Nanobody variants against a heavy metal-associated domain from Ferrovibrio

Target, a heavy metal-associated domain-containing protein from Ferrovibrio (possibly one domain of a longer protein): MYVLSIEGMTCEACKRAISTAIGLAAPGIPFEVDLARNQVRFNALPTTAQATVRNAIRDAGYGILETGSR
Starting binder, a nanobody: QVQLVESGGGLVQAGGSLRLSCAASGYTSGFEGNGWFRQAPGKEREGVAAMDADGSIKLYADSVKGRFTISRDKGKNTVYLQMDSLKPEDTATYYCAAFFSSDSGRLEWQWGQGTQVTVSS

Co-folded model of the target and the binder:
Amino acid sequence: MYVLSIEGMTCEACKRAISTAIGLAAPGIPFEVDLARNQVRFNALPTTAQATVRNAIRDAGYGILETGSR
Amino acid sequence: QVQLVESGGGLVQAGGSLRLSCAASGYTSGFEGNGWFRQAPGKEREGVAAMDADGSIKLYADSVKGRFTISRDKGKNTVYLQMDSLKPEDTATYYCAAFFSSDSGRLEWQWGQGTQVTVSS
Repeated sequence: MYVLSIEGMTCEACKRAISTAIGLAAPGIPFEVDLARNQVRFNALPTTAQATVRNAIRDAGYGILETGSR
Repeated sequence: QVQLVESGGGLVQAGGSLRLSCAASGYTSGFEGNGWFRQAPGKEREGVAAMDADGSIKLYADSVKGRFTISRDKGKNTVYLQMDSLKPEDTATYYCAAFFSSDSGRLEWQWGQGTQVTVSS
């Protein structure tokens, strides 16, 4: 399980933007976007795709809250 | 069952243009958007362009920005990829895709069978 906490994901349009960005960056990898929890969740995300997914989210205009990022 | 049928591929000289079409049918609830992907021999499948369900969001791979345009005919359930200024590096099998969310929010892809684009120098 790979879970990303997303800053700025406040609406359905935000969910769609993030879903579109991840879909482009990581073809064929299933994921969930949980607006209520402000999370994107993957059952499995290969290590080689983790940076690509993170960059796609940031390039779409959304932040990722990371452990120790304060 | 979602069905996606690509057309419009072919052989074109460098600098030329092609327009790919993707006729979609059988959409179920949870439709979230469309994409175009490509795979050249010996390479991984890569994203080319994607668009959300209402068309307000369009994203492109850096390698095609300014040259390719994704669009949709609202009345026909048809998604297009306009490819201009084609380069030999664009040679690949191009796949239309649609993604859907389940009740649990899981996004899953449905793929077309692919159409070949060959760009000669």

Domains of this family typically bind metal ions through a pair of cysteines. The site used here lay on one face of the target. It ran along a helical stretch from Ala13 to Leu24, crossed the loop of Pro27, Gly28, Ile29 and Pro30, and ended on the strand residues Phe31, Glu32 and Val33. Most of that surface was small or hydrophobic, with charge supplied by Arg16 at one side and Glu32 at the other. The binder met it with its second and third binding loops (CDR2 and CDR3) and a few framework residues. Binder residues are numbered sequentially along the chain, not by an antibody scheme.

Nothing here was measured: the structures were computed, and the effect of each mutation was inferred from how well the modelled interface held up. Each variant was compared with the parent sequence, meaning the best design up to that point.

When Ser104 to Tyr was put into the binder, predicted affinity for the target held. Ser104 sat in CDR3 at the edge of the interface, only grazing the target's Glu32, and Tyr104 did no more than that. Elsewhere, the binder's Ile57 stopped packing against Thr20. The added aromatic ring probably gained little because it found no new surface to cover. The parent sequence stayed as it was.

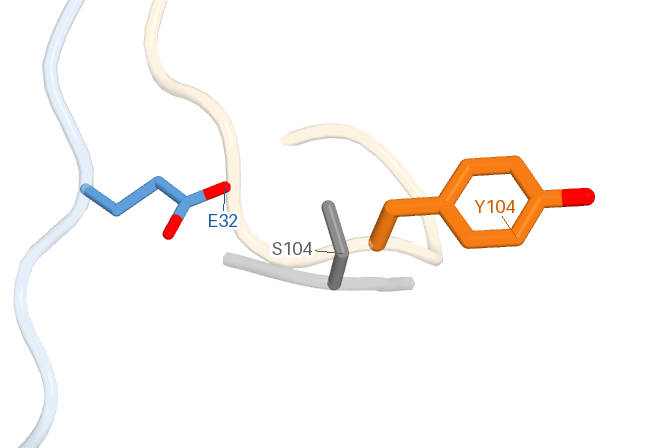
Ser104 to Tyr, with the old side chain in gray, the new one in orange and the target's Glu32 in blue. Each close-up shows one of several predicted models, with close polar atoms joined by dashes; the text counts only contacts that most of the models share.

Leu59 to Phe in the binder: likely on par with the parent sequence. Leu59, in CDR2, packed against the target's Thr20 and Ala21. Phe59 kept both contacts and added Ala60. Trp109 of the binder gained a side-chain hydrogen bond to the backbone of Gly23, while Ile57 lost its packing on Thr20. Both side chains are hydrophobic, which may be why either was accepted here. The mutation was not carried forward.

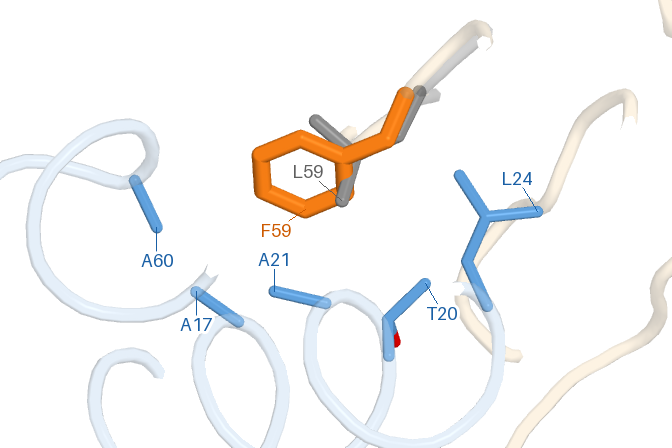
Leu59 to Phe, shown with target residues Ala17, Thr20, Ala21, Leu24 and Ala60.

With Ser104 to Val, binding was predicted to come out about equal to the parent sequence. The small polar side chain became a small hydrophobic one, yet the contact remained the same light brush against the target's Glu32. Together with the Tyr variant, this suggested that the position lay too far out for its chemistry to matter much. Ser104 was kept.

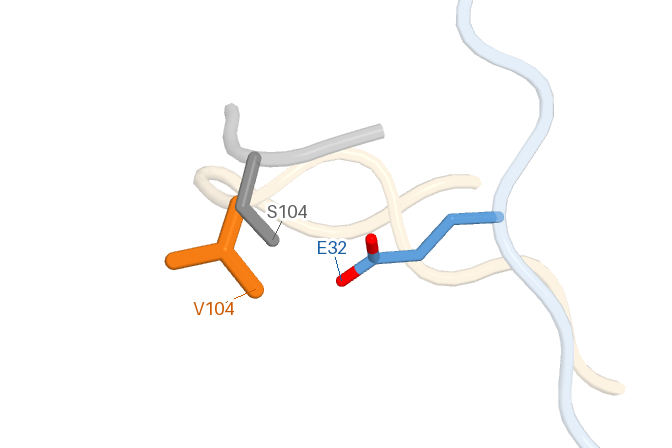
Ser104 to Val, shown with the target's Glu32.

Engagement of the target by the Leu107 to Gly variant was predicted to wane. In the parent sequence, Leu107 of CDR3 packed on the target's Ser19 and Phe31, and its backbone hydrogen-bonded to the backbone of Phe31. With Gly107, the model no longer placed the binder with any confidence, so no replacement contacts could be read. Glycine has no side chain to offer a hydrophobic patch, and that loss is the likely reason. Leu107 stayed.

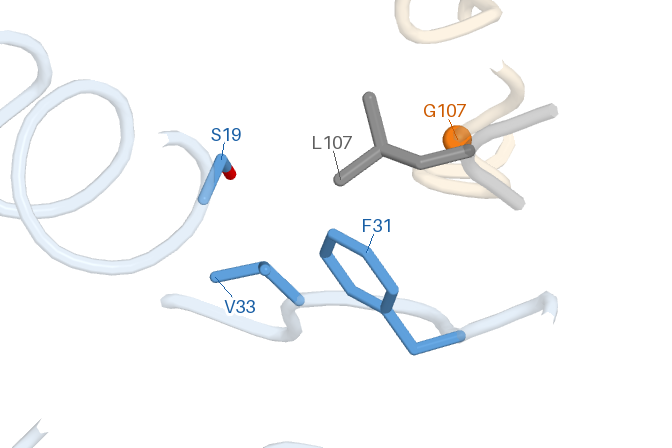
Leu107 to Gly, shown with target residues Ser19, Phe31 and Val33.

For Arg106 to Lys, the predicted change in binding was none. Arg106, in CDR3, lay across the target's Pro30 and Glu32. Lys106 kept its packing on Glu32 but let go of Pro30. Both side chains are long and positively charged, and either can suit a negatively charged neighbour, which probably accounts for the even result. The parent sequence was unchanged.

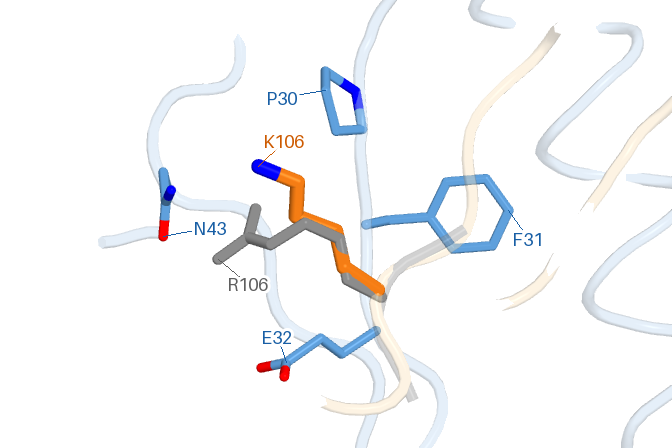
Arg106 to Lys, shown with target residues Pro30, Phe31, Glu32 and Asn43.

When Gly105 to Ser was put into the binder, predicted affinity again held. Gly105 lightly touched the target's Phe31, Glu32 and Val33 from within CDR3. Ser105 instead formed a hydrogen bond to Lys15. One new polar contact in place of several weak ones may have amounted to an even trade. Gly105 was retained.

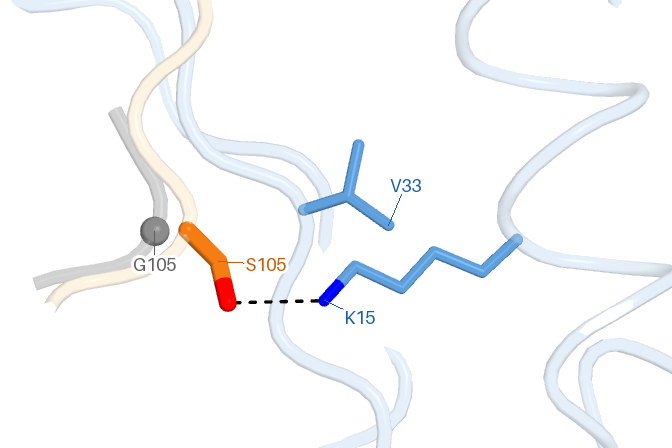
Gly105 to Ser, shown with target residues Lys15 and Val33.

Asp52 to Ser in the binder: likely on par with the parent sequence. Asp52, in CDR2, packed on the target's Arg16 and formed a salt bridge with it. Ser52 still packed there but, being uncharged, could not form the salt bridge. Ile57 lost its packing on Arg16 and Thr20, while Phe99 gained packing on Thr20 and Leu107 on Val33. Asp54, which also paired with Arg16 in the parent sequence, may have made the charge at position 52 less essential. The mutation was not adopted.

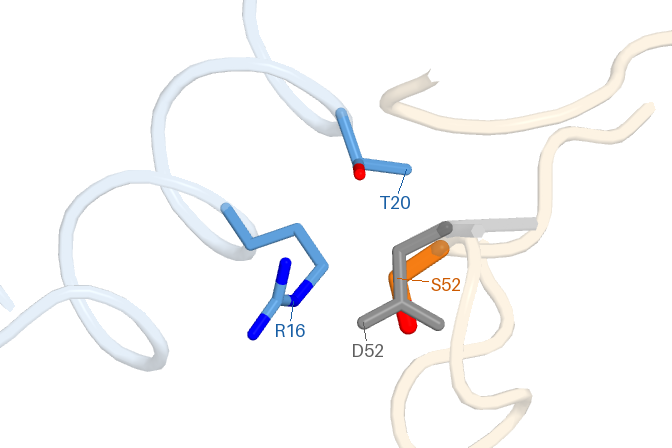
Asp52 to Ser, shown with target residues Arg16 and Thr20.

With Arg106 to Ile, binding was predicted to come out stronger than for the parent sequence. The long, charged Arg106 had packed on the target's Pro30 and Glu32. The shorter, hydrophobic Ile106 packed on Pro30 alone. The gain therefore came with fewer contacts, perhaps because a greasy side chain suits the proline better than a charged one does. Lys106, which kept the charge, had brought no such gain. Ile106 was carried forward into the parent sequence.

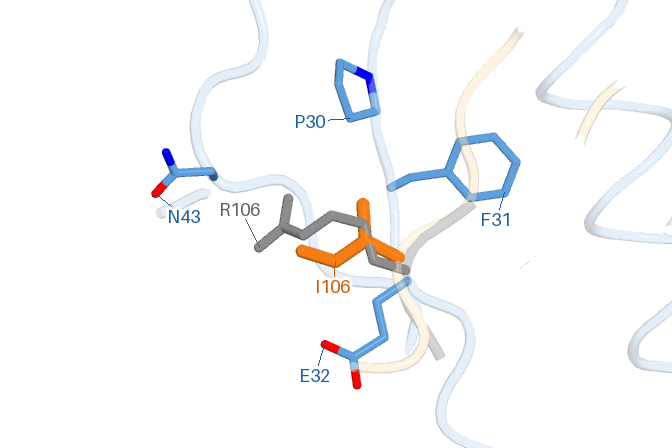
Arg106 to Ile, shown with target residues Pro30, Phe31, Glu32 and Asn43.

Engagement of the target by the Glu108 to Ser variant was predicted to persist unchanged. Glu108, in CDR3, packed on the target's Pro30, and the smaller Ser108 did the same. Ile106 lost its own packing on that proline. Pro30 carries no charge, so losing the negative charge at position 108 probably cost little. The parent sequence kept Glu108.

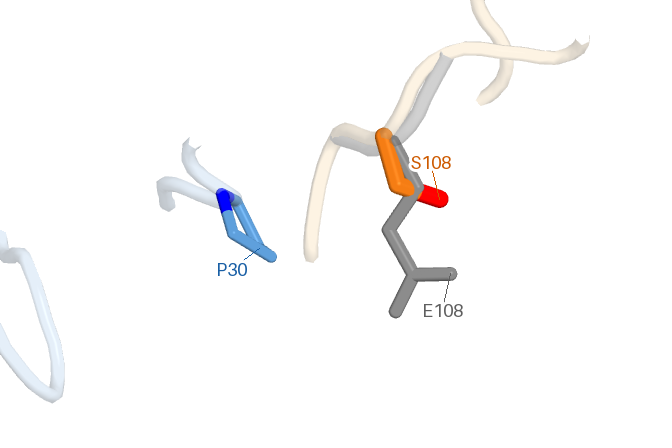
Glu108 to Ser, shown with the target's Pro30.

For Ile57 to Trp, the predicted change in binding was a decrease. Ile57 sat in the middle of the CDR2 contact, packed on the target's Arg16, Ala17 and Thr20. With Trp57, the model lost its confident placement of the binder, and no contacts could be assigned. The much larger side chain was probably too bulky for the space that isoleucine had filled. Ile57 was kept.

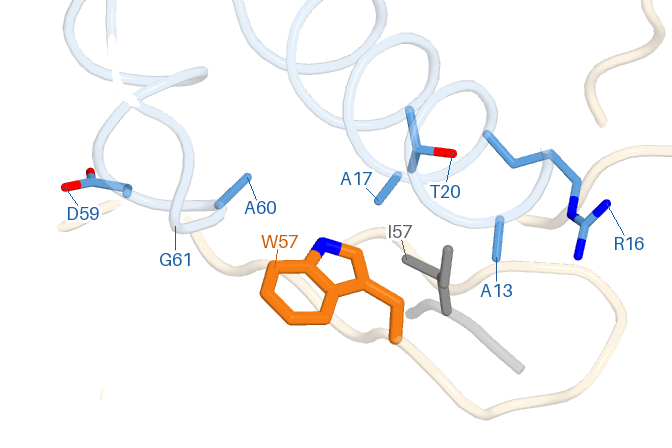
Ile57 to Trp, shown with target residues Ala13, Arg16, Ala17, Thr20, Asp59, Ala60 and Gly61.

When Asp52 to Glu was put into the binder, predicted affinity for the target fell. On paper the contacts looked richer: Glu52 kept the salt bridge with the target's Arg16, packed on it, and added a side-chain hydrogen bond to the backbone of Ala17. Ile57, however, lost its packing on Arg16 and Thr20. The Ser variant had lost those same Ile57 contacts without a predicted penalty, though in an earlier parent sequence, so the contacts do not fully explain the fall. The extra length of glutamate is one possible cause. Asp52 remained.

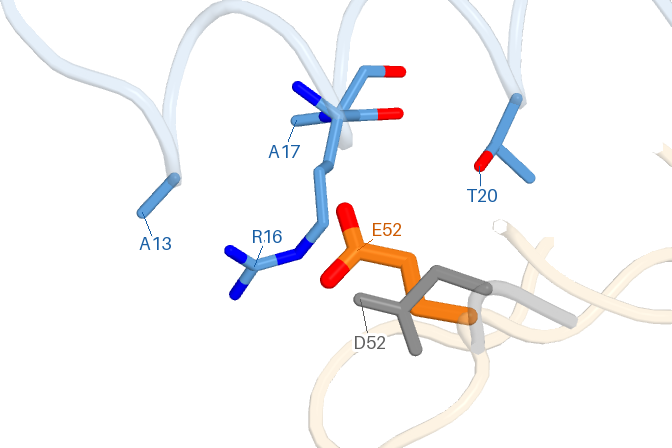
Asp52 to Glu, shown with target residues Ala13, Arg16, Ala17 and Thr20.

Met51 to Gln in the binder: likely on par with the parent sequence. Met51, in CDR2, only skimmed the target's Thr20, and Gln51 did likewise. Farther off, Trp109 gained packing on Gly28, while Ile106 and Glu108 both lost theirs on Pro30. With so little contact at position 51, exchanging a hydrophobic side chain for a polar one probably had little to act on. Met51 was retained.

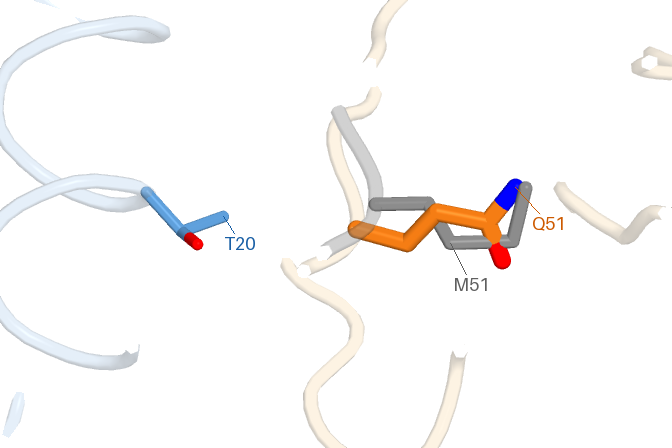
Met51 to Gln, shown with the target's Thr20.

With Trp109 to Gly, binding was predicted to come out far weaker than for the parent sequence. Trp109, in CDR3, packed on the target's Gly23 and had also reached Gly28 in the starting design. With Gly109, no dependable placement of the binder remained. Removing the whole aromatic side chain probably left a flat, glycine-lined part of the target uncovered. Trp109 stayed in the parent sequence.

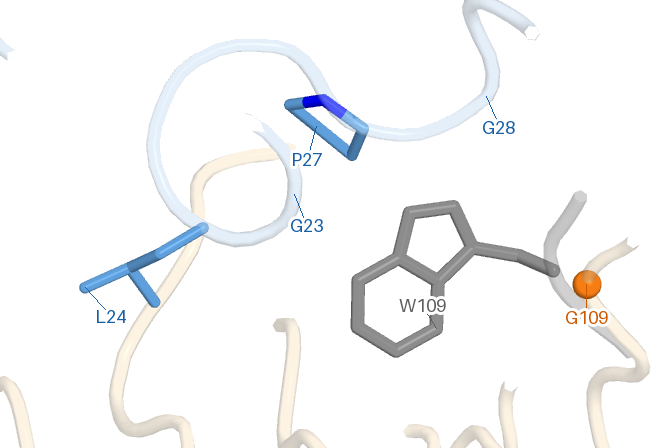
Trp109 to Gly, laid onto the parent's pose and shown with target residues Gly23, Leu24, Pro27 and Gly28.

Engagement of the target by the Ala53 to Ser variant was predicted to hold steady. Ala53, in CDR2, made no lasting contact with the target, and Ser53 did little more than touch Arg16. Asp52 gained packing on Arg16, and Glu108 lost its packing on Pro30. Adding one small polar group at the margin seems to have been neutral. The mutation was left out.

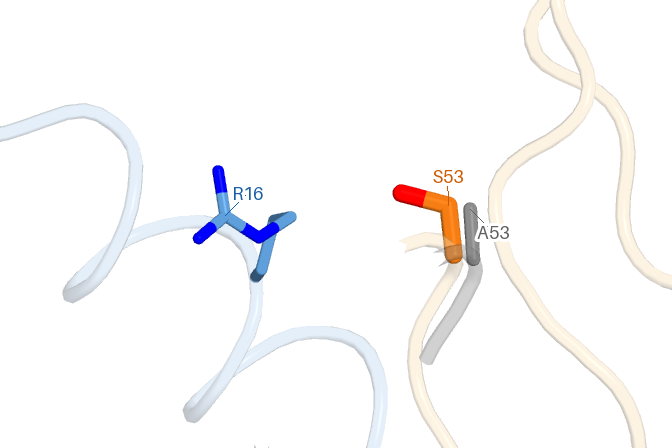
Ala53 to Ser, shown with the target's Arg16.

For Leu107 to Gly, now tested alongside Ile106, the predicted change in binding was a large decrease. Leu107 packed on the target's Phe31 in this parent sequence and kept the backbone hydrogen bond to it. With Gly107, the confident placement was lost, as it had been in the starting design. The repeat points again to the missing hydrophobic side chain. Leu107 was kept.

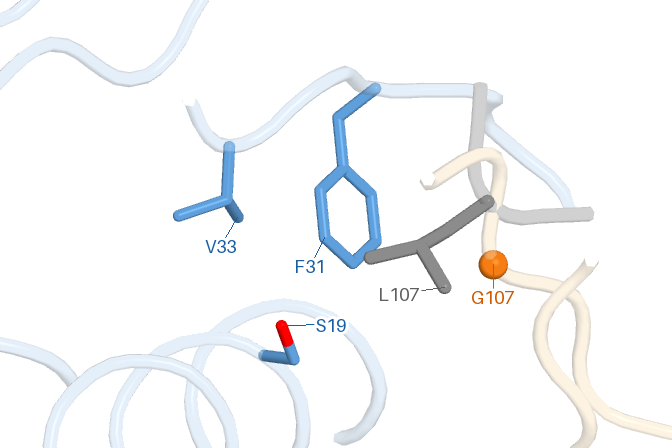
Leu107 to Gly in the parent sequence carrying Ile106, shown with target residues Ser19, Phe31 and Val33.

When Leu107 to Phe was put into the binder, predicted affinity for the target held. Phe107 preserved the backbone hydrogen bond to Phe31 and spread its packing over Lys15, Ser19, Phe31 and Val33, while Ile106 lost its packing on Pro30. Phenylalanine keeps the position hydrophobic, which fits its being tolerated where glycine was not, although the wider contact brought no predicted gain. The parent sequence was unchanged.

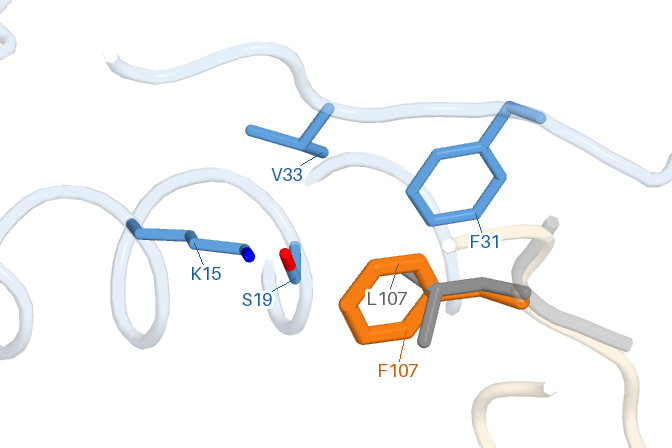
Leu107 to Phe, shown with target residues Lys15, Ser19, Phe31 and Val33.

Phe99 to Leu in the binder: likely a far better binder than the parent sequence. Phe99, in CDR3, had only glancing contact with the target's Ser19 and Thr20, and Leu99 touched Ser19 and Phe31 just as lightly. The clearer changes were at its neighbours: Asp52 gained packing on Arg16, and Ile106 gained packing on Glu32. The smaller side chain may have let the surrounding residues settle better, but these contacts alone do not account for so large a predicted gain. Leu99 was carried forward.

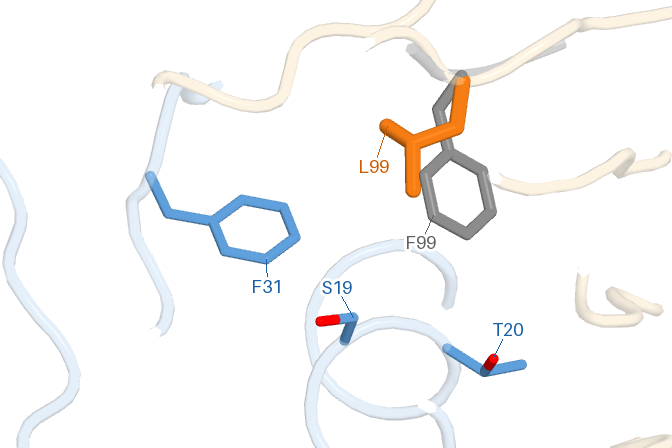
Phe99 to Leu, shown with target residues Ser19, Thr20 and Phe31.

The best design overall was therefore the starting nanobody with two mutations, Arg106 to Ile and Phe99 to Leu. It was predicted to bind far better than the starting design, in a confidently modelled complex.

Final design: QVQLVESGGGLVQAGGSLRLSCAASGYTSGFEGNGWFRQAPGKEREGVAAMDADGSIKLYADSVKGRFTISRDKGKNTVYLQMDSLKPEDTATYYCAALFSSDSGILEWQWGQGTQVTVSS

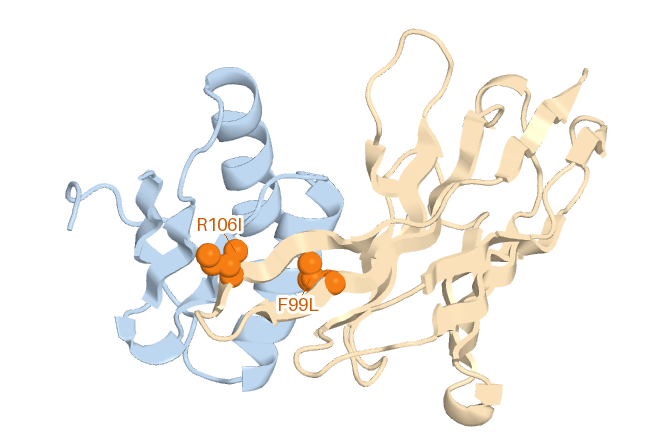
The whole final complex, with the target in pale blue, the binder in pale orange and the side chains that differ from the start as orange spheres.

Taken together, the predictions favored a binder that meets this target with a mostly hydrophobic CDR3. Position 107 needed a hydrophobic side chain against the target's Phe31: leucine and phenylalanine were both accepted, while glycine failed in two parent sequences. Position 109 favored tryptophan over the helix end at Gly23, and glycine there was the change to avoid. At position 106, facing Pro30 and Glu32, isoleucine was preferred to arginine, and lysine was no better than arginine. At position 99, leucine was strongly preferred to phenylalanine, for reasons the contacts only partly show.

In CDR2, the predictions favored a mid-sized hydrophobic residue at position 57, against Arg16, Ala17 and Thr20, and tryptophan there was to be avoided. Position 59 accepted either leucine or phenylalanine. Near Arg16, aspartate or serine was tolerated at position 52 but the longer glutamate was not, so an extra polar contact did not guarantee a better prediction. Asp54 also paired with Arg16, but it was never varied, and nor were Ala50, Phe37 and Trp111, which packed around Leu24 and the Pro27 loop. Their importance is presumed from their contacts only.

Positions 51, 53, 104, 105 and 108 made little difference in the changes tried, which makes them poor places to look for large gains but possible places to adjust other properties. Whether any of these designs binds in reality remains unknown.